# Mutating a minibinder against a fructose phosphotransferase

The target, protein-N(pi)-phosphohistidine--D-fructose phosphotransferase from Gammaproteobacteria: MIKLHISAVTACISGVAHTYMAATQLEKIAPSRNWQIKVETQGALGIENELQPDDIAQSDVVLLIHNTAIKMPERFEKCRCIEMDISQFLLNNNKLCQAVEKIMLRPQGTRVVLD

The starting binder, 94 residues long: SDAAEEAFDDSMFEILRGPNDPFQAPYTPIIRSLMDQIAAETSGKKKAELKAQLAKVEAETRPFNEKLHAFFVILRNRSRARIKRQQARAAQQQ

Co-folded model of the target and the binder:
Amino acid sequence: MIKLHISAVTACISGVAHTYMAATQLEKIAPSRNWQIKVETQGALGIENELQPDDIAQSDVVLLIHNTAIKMPERFEKCRCIEMDISQFLLNNNKLCQAVEKIMLRPQGTRVVLD
Amino acid sequence: SDAAEEAFDDSMFEILRGPNDPFQAPYTPIIRSLMDQIAAETSGKKKAELKAQLAKVEAETRPFNEKLHAFFVILRNRSRARIKRQQARAAQQQ
């Protein structure tokens, strides 16, 4: 019921399939969880749907779903951040969803890395 | 139907994402190895040589990656359209 503003970044080593699969999956699970979500993809052909300063400032949680280094990570240093391996997320997103609920009990700047 | 469309699109993602991708699978170990070597290398000259090798691999894969990108953008947009239709139907029933 409580609406959350979520910003996310997806990035994978090949820069194509996993990056877009993860972005699509995040967008699909958001409505039933009352997430207002914007997903930036950092793919082989460049950054798309780039998070703007206002998107980041509004974010309750930032999701970093990747298996390669993301660009401009300093944008998120003051945010609640959850990091997860992109292959693990695609296999099962339950851990991510549970972590979003838990991190809301923590202050801004909290960083959680999921196995 | 929306359900049938989603199932087909999910199947297409699964076929193309894993180690069974005949176009990406040969290059992924090479790219990963080069990135690891670049991260560990302390000589600026040797690091630049490794980065040049990586750029060559990325250039060889770029034409195929452009086609895959266009295809996955279509699938993502189809998913967004399905979500919008579901939300519109829910709003009409209220």

The site spans a target helix bearing Tyr20, Met21, Glu27 and Lys28, and loops bearing Ile13, Val16, Leu45 and Glu48. The binder meets it with two helices. Every structure and every effect on binding described here comes from computation, not experiment. Each step mutates the working design, the best so far, and is compared with it.

## R62K and L68M

What happens to binding with R62K and L68M? It is predicted to stay put, so neither is kept. On the binder's second helix, Met68 rests against target Val16 as leucine does, while the shorter Lys62 loses arginine's contact with target Leu45. That contact appears dispensable here.

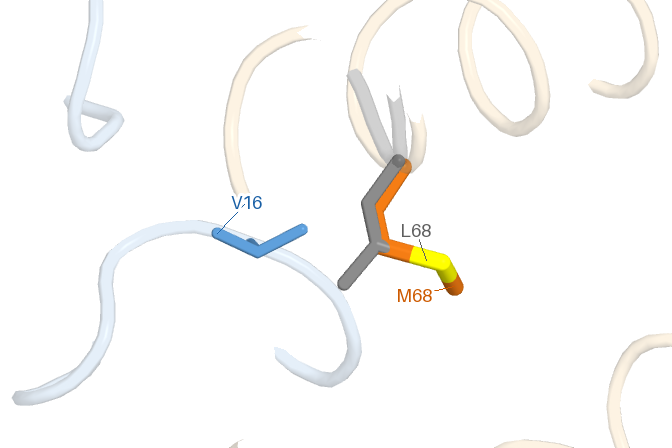
L68M beside target Val16, with the old side chain gray, the new one orange and the target blue. Throughout, dashed lines are the polar contacts of just the one model drawn; the text goes by what most predictions agree on, which may be fewer bonds.

## E14L, R32G and H69W

Does the E14L, R32G, H69W variant retain, exceed or fall short of the working design's binding? It falls far short in the prediction and is dropped. Binder His69 hydrogen-bonds to target Tyr20 and Glu48, Arg32 lies against target Ile13, and Glu14 grazes target Met21. The variant cannot be placed reliably, so crowding by tryptophan is only a possible cause.

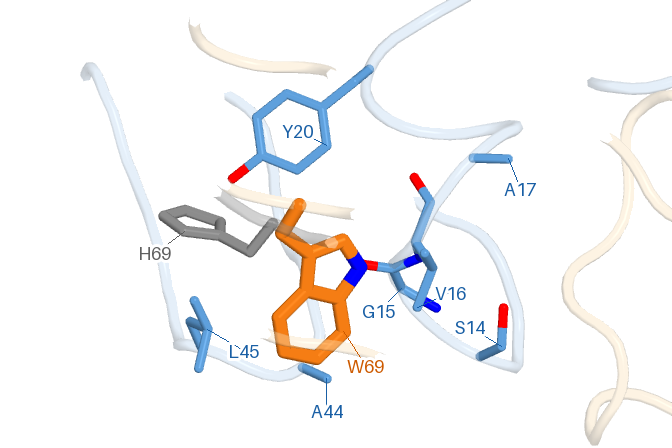
H69W among target Val16, Tyr20 and Leu45.

## R32Y and F72R

What is the expected outcome of R32Y and F72R? Binding is likely much impaired, and both are discarded. No dependable bound arrangement emerges. Binder Phe72 normally covers target Val16, Ala17 and Tyr20, a nonpolar patch that probably suits a charge poorly, though replacing Arg32 beside target Ile13 may contribute.

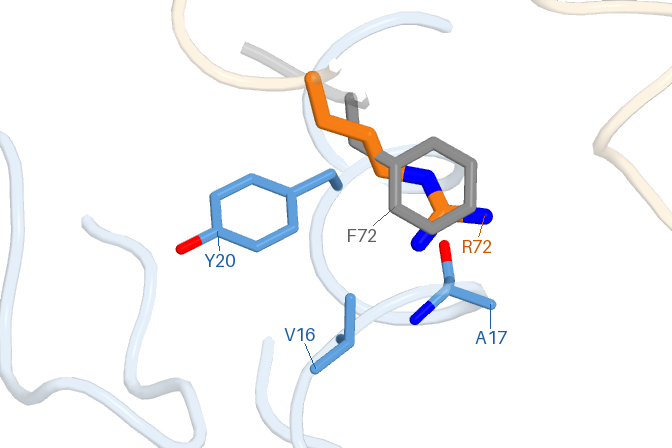
F72R beside target Val16, Ala17 and Tyr20.

## H69I, F72L and R76L

How does binding respond to H69I, F72L and R76L? Predicted binding drops sharply, and the working design stands. The model finds no convincing fit. Aliphatic side chains cannot reproduce binder His69's hydrogen bonds or Arg76's salt bridge to target Glu27, and Leu72 offers less surface than phenylalanine. Any of these losses could matter.

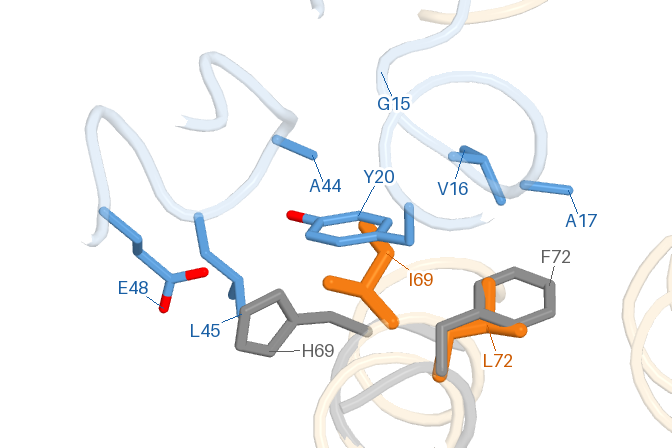
H69I and F72L near target Val16, Tyr20 and Glu48.

## F13W, L16Y and E66W

Does binding hold up with F13W, L16Y and E66W? It is computed to fall far short, so none is kept. On the binder's first helix, Trp13 keeps phenylalanine's contacts with target Tyr20 and Met21 but loses Thr24. Binder Tyr16 remains peripheral and Trp66 still meets target Leu45, while packing on target His18 and Ile13 thins. The added bulk may shift how the binder sits.

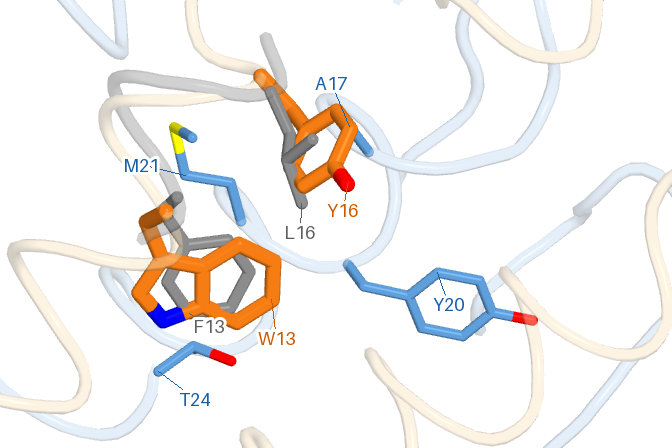
F13W and L16Y near target Ala17, Tyr20, Met21 and Thr24.

## I31L, R32Y and F72Y

What should be expected of I31L, R32Y and F72Y? Binding is likely impaired, and they are set aside. Binder residue 31 moves from target Ile13 to Ser14, while Tyr32 keeps Ile13 and hydrogen-bonds to target Asn67. Binder Tyr72 preserves phenylalanine's contacts, but Phe13 leaves target Tyr20. The new bond may not repay the lost nonpolar packing.

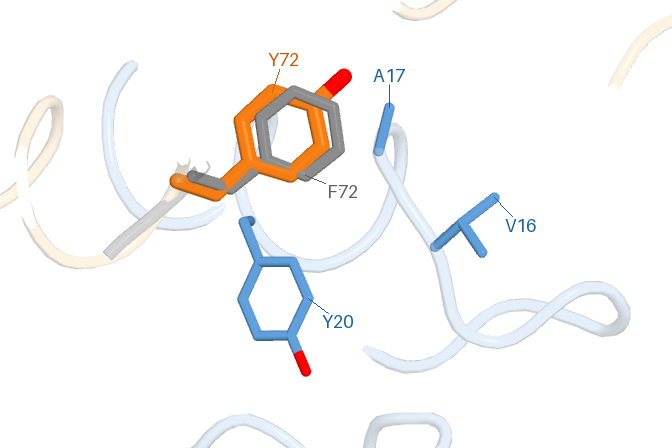
F72Y beside target Val16, Ala17 and Tyr20.

## R62T, L68K and Q87M

What do R62T, L68K and Q87M do to binding? It decreases steeply in the model, and all are dropped. The binder has no reliable placement. Lys68 plausibly brings a charge to where leucine meets target Val16, but binder Arg62, on target Leu45, and Gln87, just reaching target Pro31, change too.

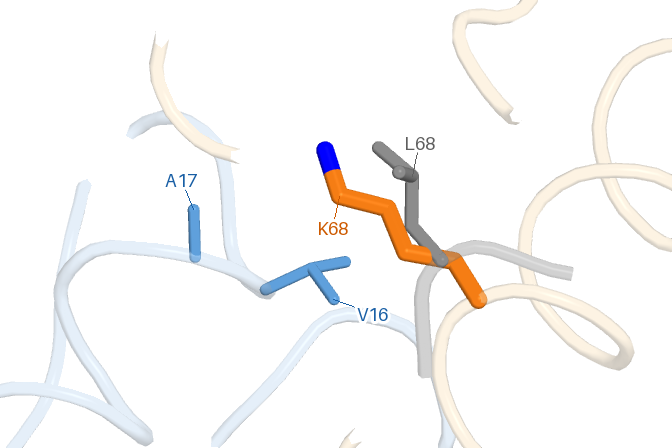
L68K near target Val16 and Ala17.

## R17K and F72M

Does the R17K, F72M variant match, exceed or trail the working design? It exceeds it in predicted binding, and both mutations carry forward. Binder Met72 keeps target Ala17 and Tyr20 and trades Val16 for Met21, perhaps because a flexible chain follows this surface better than a ring. Binder Lys17 keeps target Met21, leaves His18 and hydrogen-bonds to the Leu90 backbone. Binder Gln24 also gains contacts with target Ser14 and Ala17. Neither mutation can be credited alone.

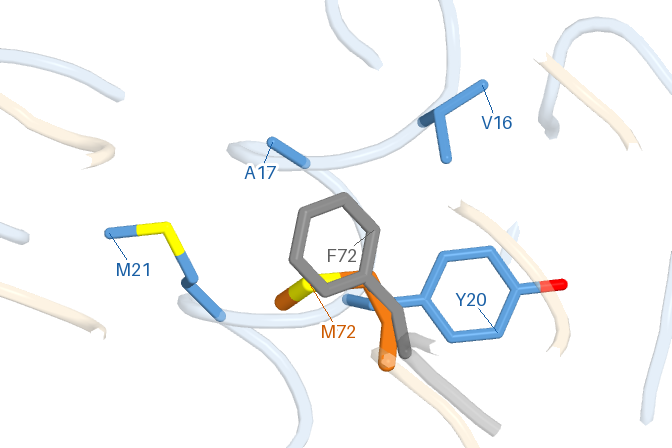
F72M among target Val16, Ala17, Tyr20 and Met21.

## R62V, L68M and M72G

What is the likely effect of R62V, L68M and M72G? Binding is expected to be greatly impaired, so none stays. Binder Gly72 has no side chain to cover target Ala17, Tyr20 and Met21, Val62 loses target Leu45, and Met68 only brushes target Val16. Since an earlier step tolerates L68M and the loss of that Leu45 contact, glycine is the main suspect.

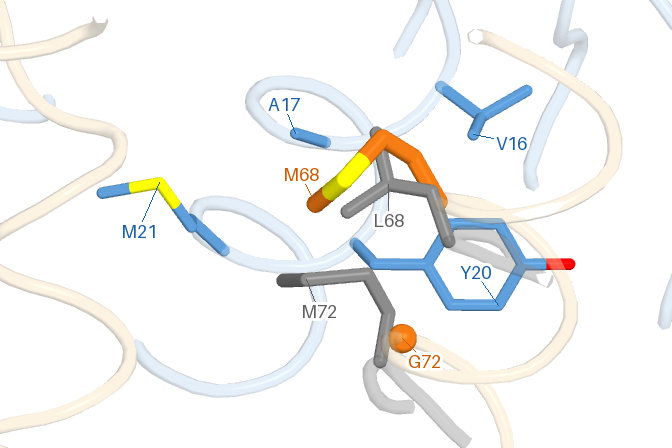
M72G and L68M near target Val16, Ala17, Tyr20 and Met21.

## F13M, P22A and G44S

What happens when F13M, P22A and G44S are introduced? Predicted binding increases greatly, and all join the working design. Binder Met13 meets target Met21 and Thr24 as phenylalanine does, and positions 22 and 44 make no lasting contact before or after. Elsewhere, binder Asn20 gains target Ala17, and binder Asp21 and Thr28 hydrogen-bond to target His18 and Ser14 respectively, while binder Gln24 loses its hydrogen bonds. Removing proline may let the first helix settle differently, though nothing isolates that effect.

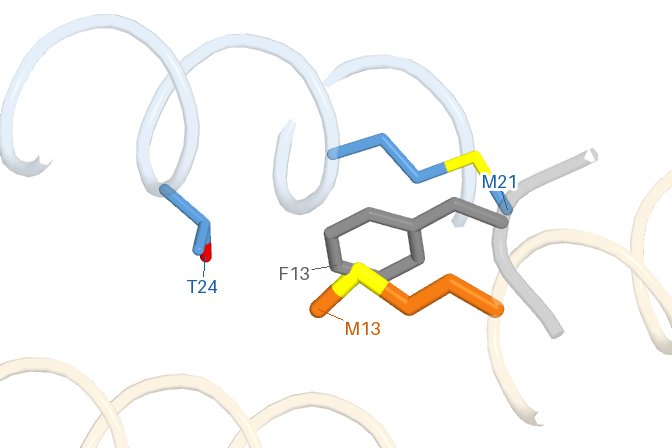
F13M beside target Met21 and Thr24.

## E6V, Q24K and L68D

How does the E6V, Q24K, L68D variant measure up? Its modelled binding falls far short, and it is discarded. Binder Val6 forfeits glutamate's salt bridge to target Lys28, Lys24 loosens from target Ser14, and Asp68 scarcely reaches target Ala17, where leucine packs. Lost charge pairing and lost packing probably both count.

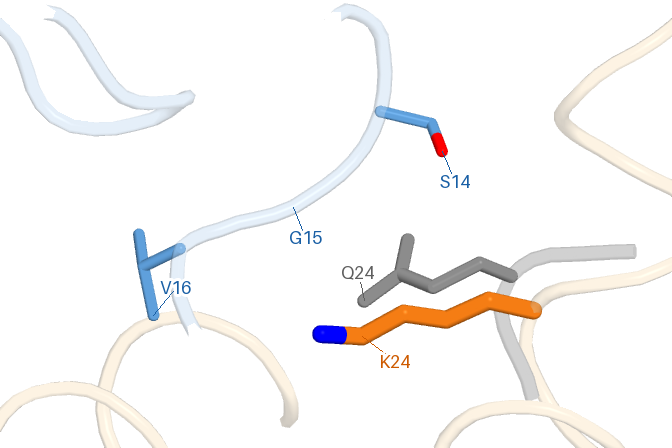
Q24K near target Ser14, Gly15 and Val16.

## N20H, N65H and V73K

What outcome is expected from N20H, N65H and V73K? Binding is likely impaired, and the working design stands. Binder His20 adds hydrogen bonds to the target backbone around Val16, His65 spreads beyond target Leu45, and Lys73 keeps valine's contact with target Tyr20. However, binder Leu68 and Met72 lose target Ala17 and Met21 respectively, which may outweigh the additions.

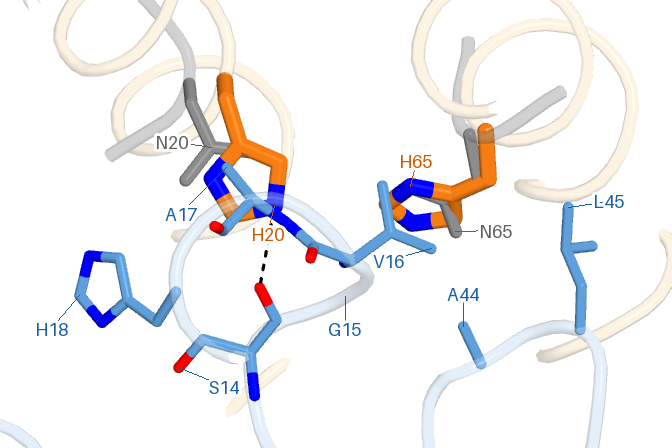
N65H and N20H around target Ser14, Val16, Ala17 and Leu45.

## Q24T, R32F and R76I

How does binding respond to Q24T, R32F and R76I? It stays about level in the prediction, and none is adopted. Binder Thr24, Phe32 and Ile76 preserve packing on target Ser14, Ile13 and Tyr20 respectively. Arg76's salt bridge to target Glu27 disappears, as do both arginines' hydrogen bonds to the target backbone, suggesting that these links are not essential here.

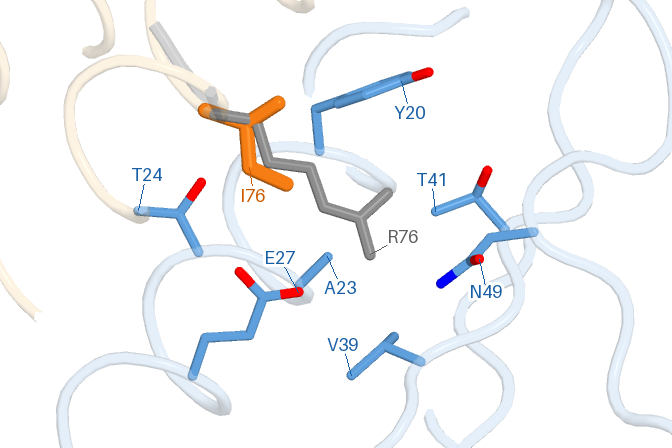
R76I near target Tyr20, Glu27 and Val39.

## L68M, H69R and F71P

Does the L68M, H69R, F71P variant retain, exceed or fall short of the working design's binding? It is predicted to exceed it, and all three carry forward. Binder Arg69 keeps histidine's contacts with target Tyr20 and Leu45 and turns the hydrogen bond to Glu48 into a salt bridge. Binder Met68 reaches target Val16 as well as Ala17. Both could help. Position 71 makes no stable target contact either way, so the contacts leave proline's role unexplained.

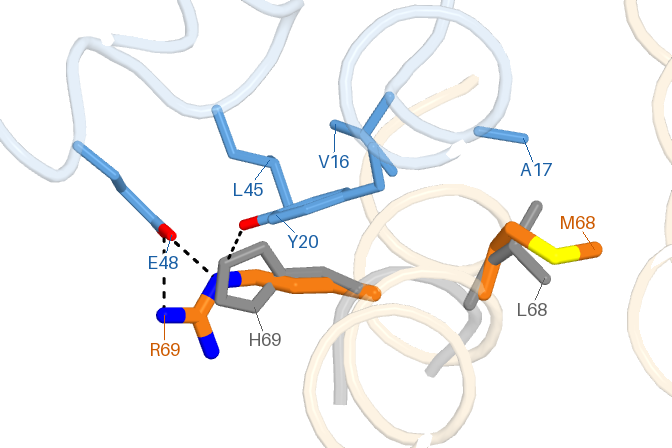
H69R and L68M beside target Val16, Ala17, Tyr20 and Glu48.

## N20L and R69H

What is the outlook for N20L and R69H? Binding is likely much impaired, and both are dropped. Binder His69 returns to a hydrogen bond with target Glu48, and Leu20 adds target Val16 to Ala17. Binder Asp21 and Thr28 also lose their bonds to target His18 and Ser14, so the missing salt bridge may be only part of the cost.

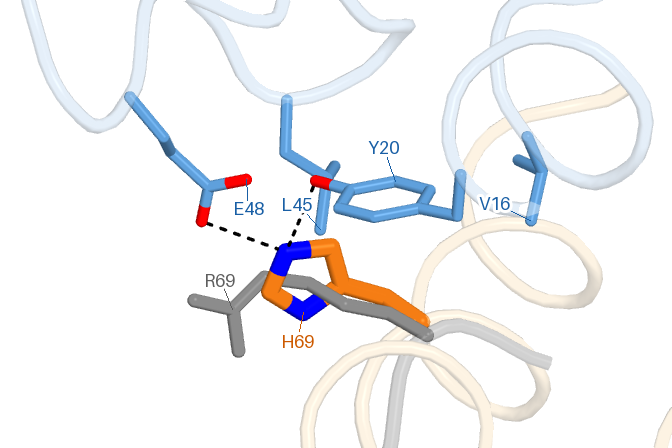
R69H beside target Tyr20, Leu45 and Glu48.

## M13L, N65F and R80N

What becomes of binding with M13L, N65F and R80N? Computed binding decreases sharply, and none is kept. Binder Leu13 loses target Thr24 and hardly reaches Met21, while Asn80 replaces a salt bridge to target Glu27 with a hydrogen bond. Binder Phe65 touches more of the target's loops than asparagine does, but Asp21, Met68 and Met72 all lose contacts, possibly because its ring displaces the binder.

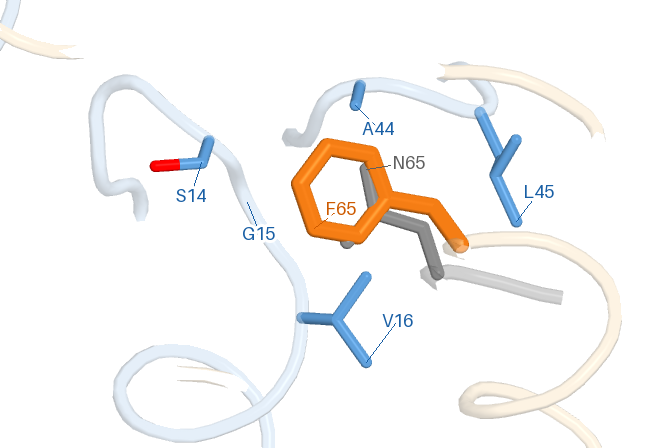
N65F among target Ser14, Val16, Ala44 and Leu45.

## The resulting design

The best design overall: SDAAEEAFDDSMMEILKGPNDAFQAPYTPIIRSLMDQIAAETSSKKKAELKAQLAKVEAETRPFNEKMRAPMVILRNRSRARIKRQQARAAQQQ

It carries F13M, R17K, P22A, G44S, L68M, H69R, F71P and F72M, and is predicted to bind far better than the start, with a confidently modelled interface.

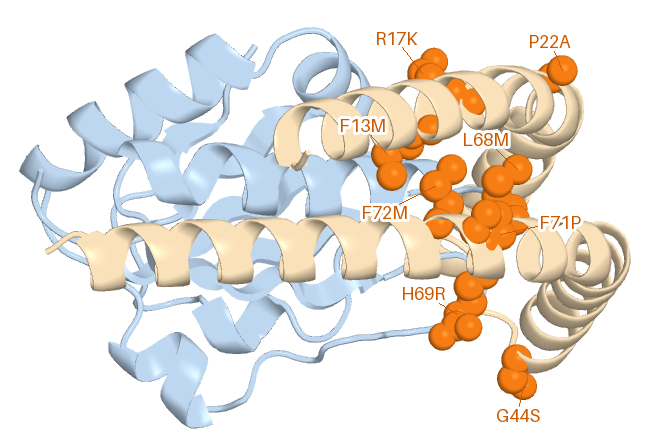
The final complex, with the target pale blue, the binder pale orange and mutated side chains as orange spheres.

## What does this target want from a binder?

The predictions favor flexible nonpolar side chains over the target's Val16, Ala17, Tyr20, Met21 and Thr24, supplied by methionines at binder positions 13, 68 and 72. Beside them, they favor arginine at 69, which lies against target Tyr20 and Leu45 while pairing with Glu48.

Around this core, the best-ranked designs pair binder Glu6 and Asp10 with target Lys28, and binder Arg80 with target Glu27. They also keep hydrogen bonds from binder Asp21 and Thr28 to target His18 and Ser14, and cover target Ile13 with binder Ile31 and Met35. The binder's arginines at 32, 62 and 76 appear more replaceable.

The predictions disfavor designs with a charge at 68 or 72, glycine at 72, tryptophan or isoleucine at 69, tryptophan or leucine at 13, or rings at 65 that gain loop contacts while central packing slips. Because every step combines mutations, these preferences remain inferences about individual positions.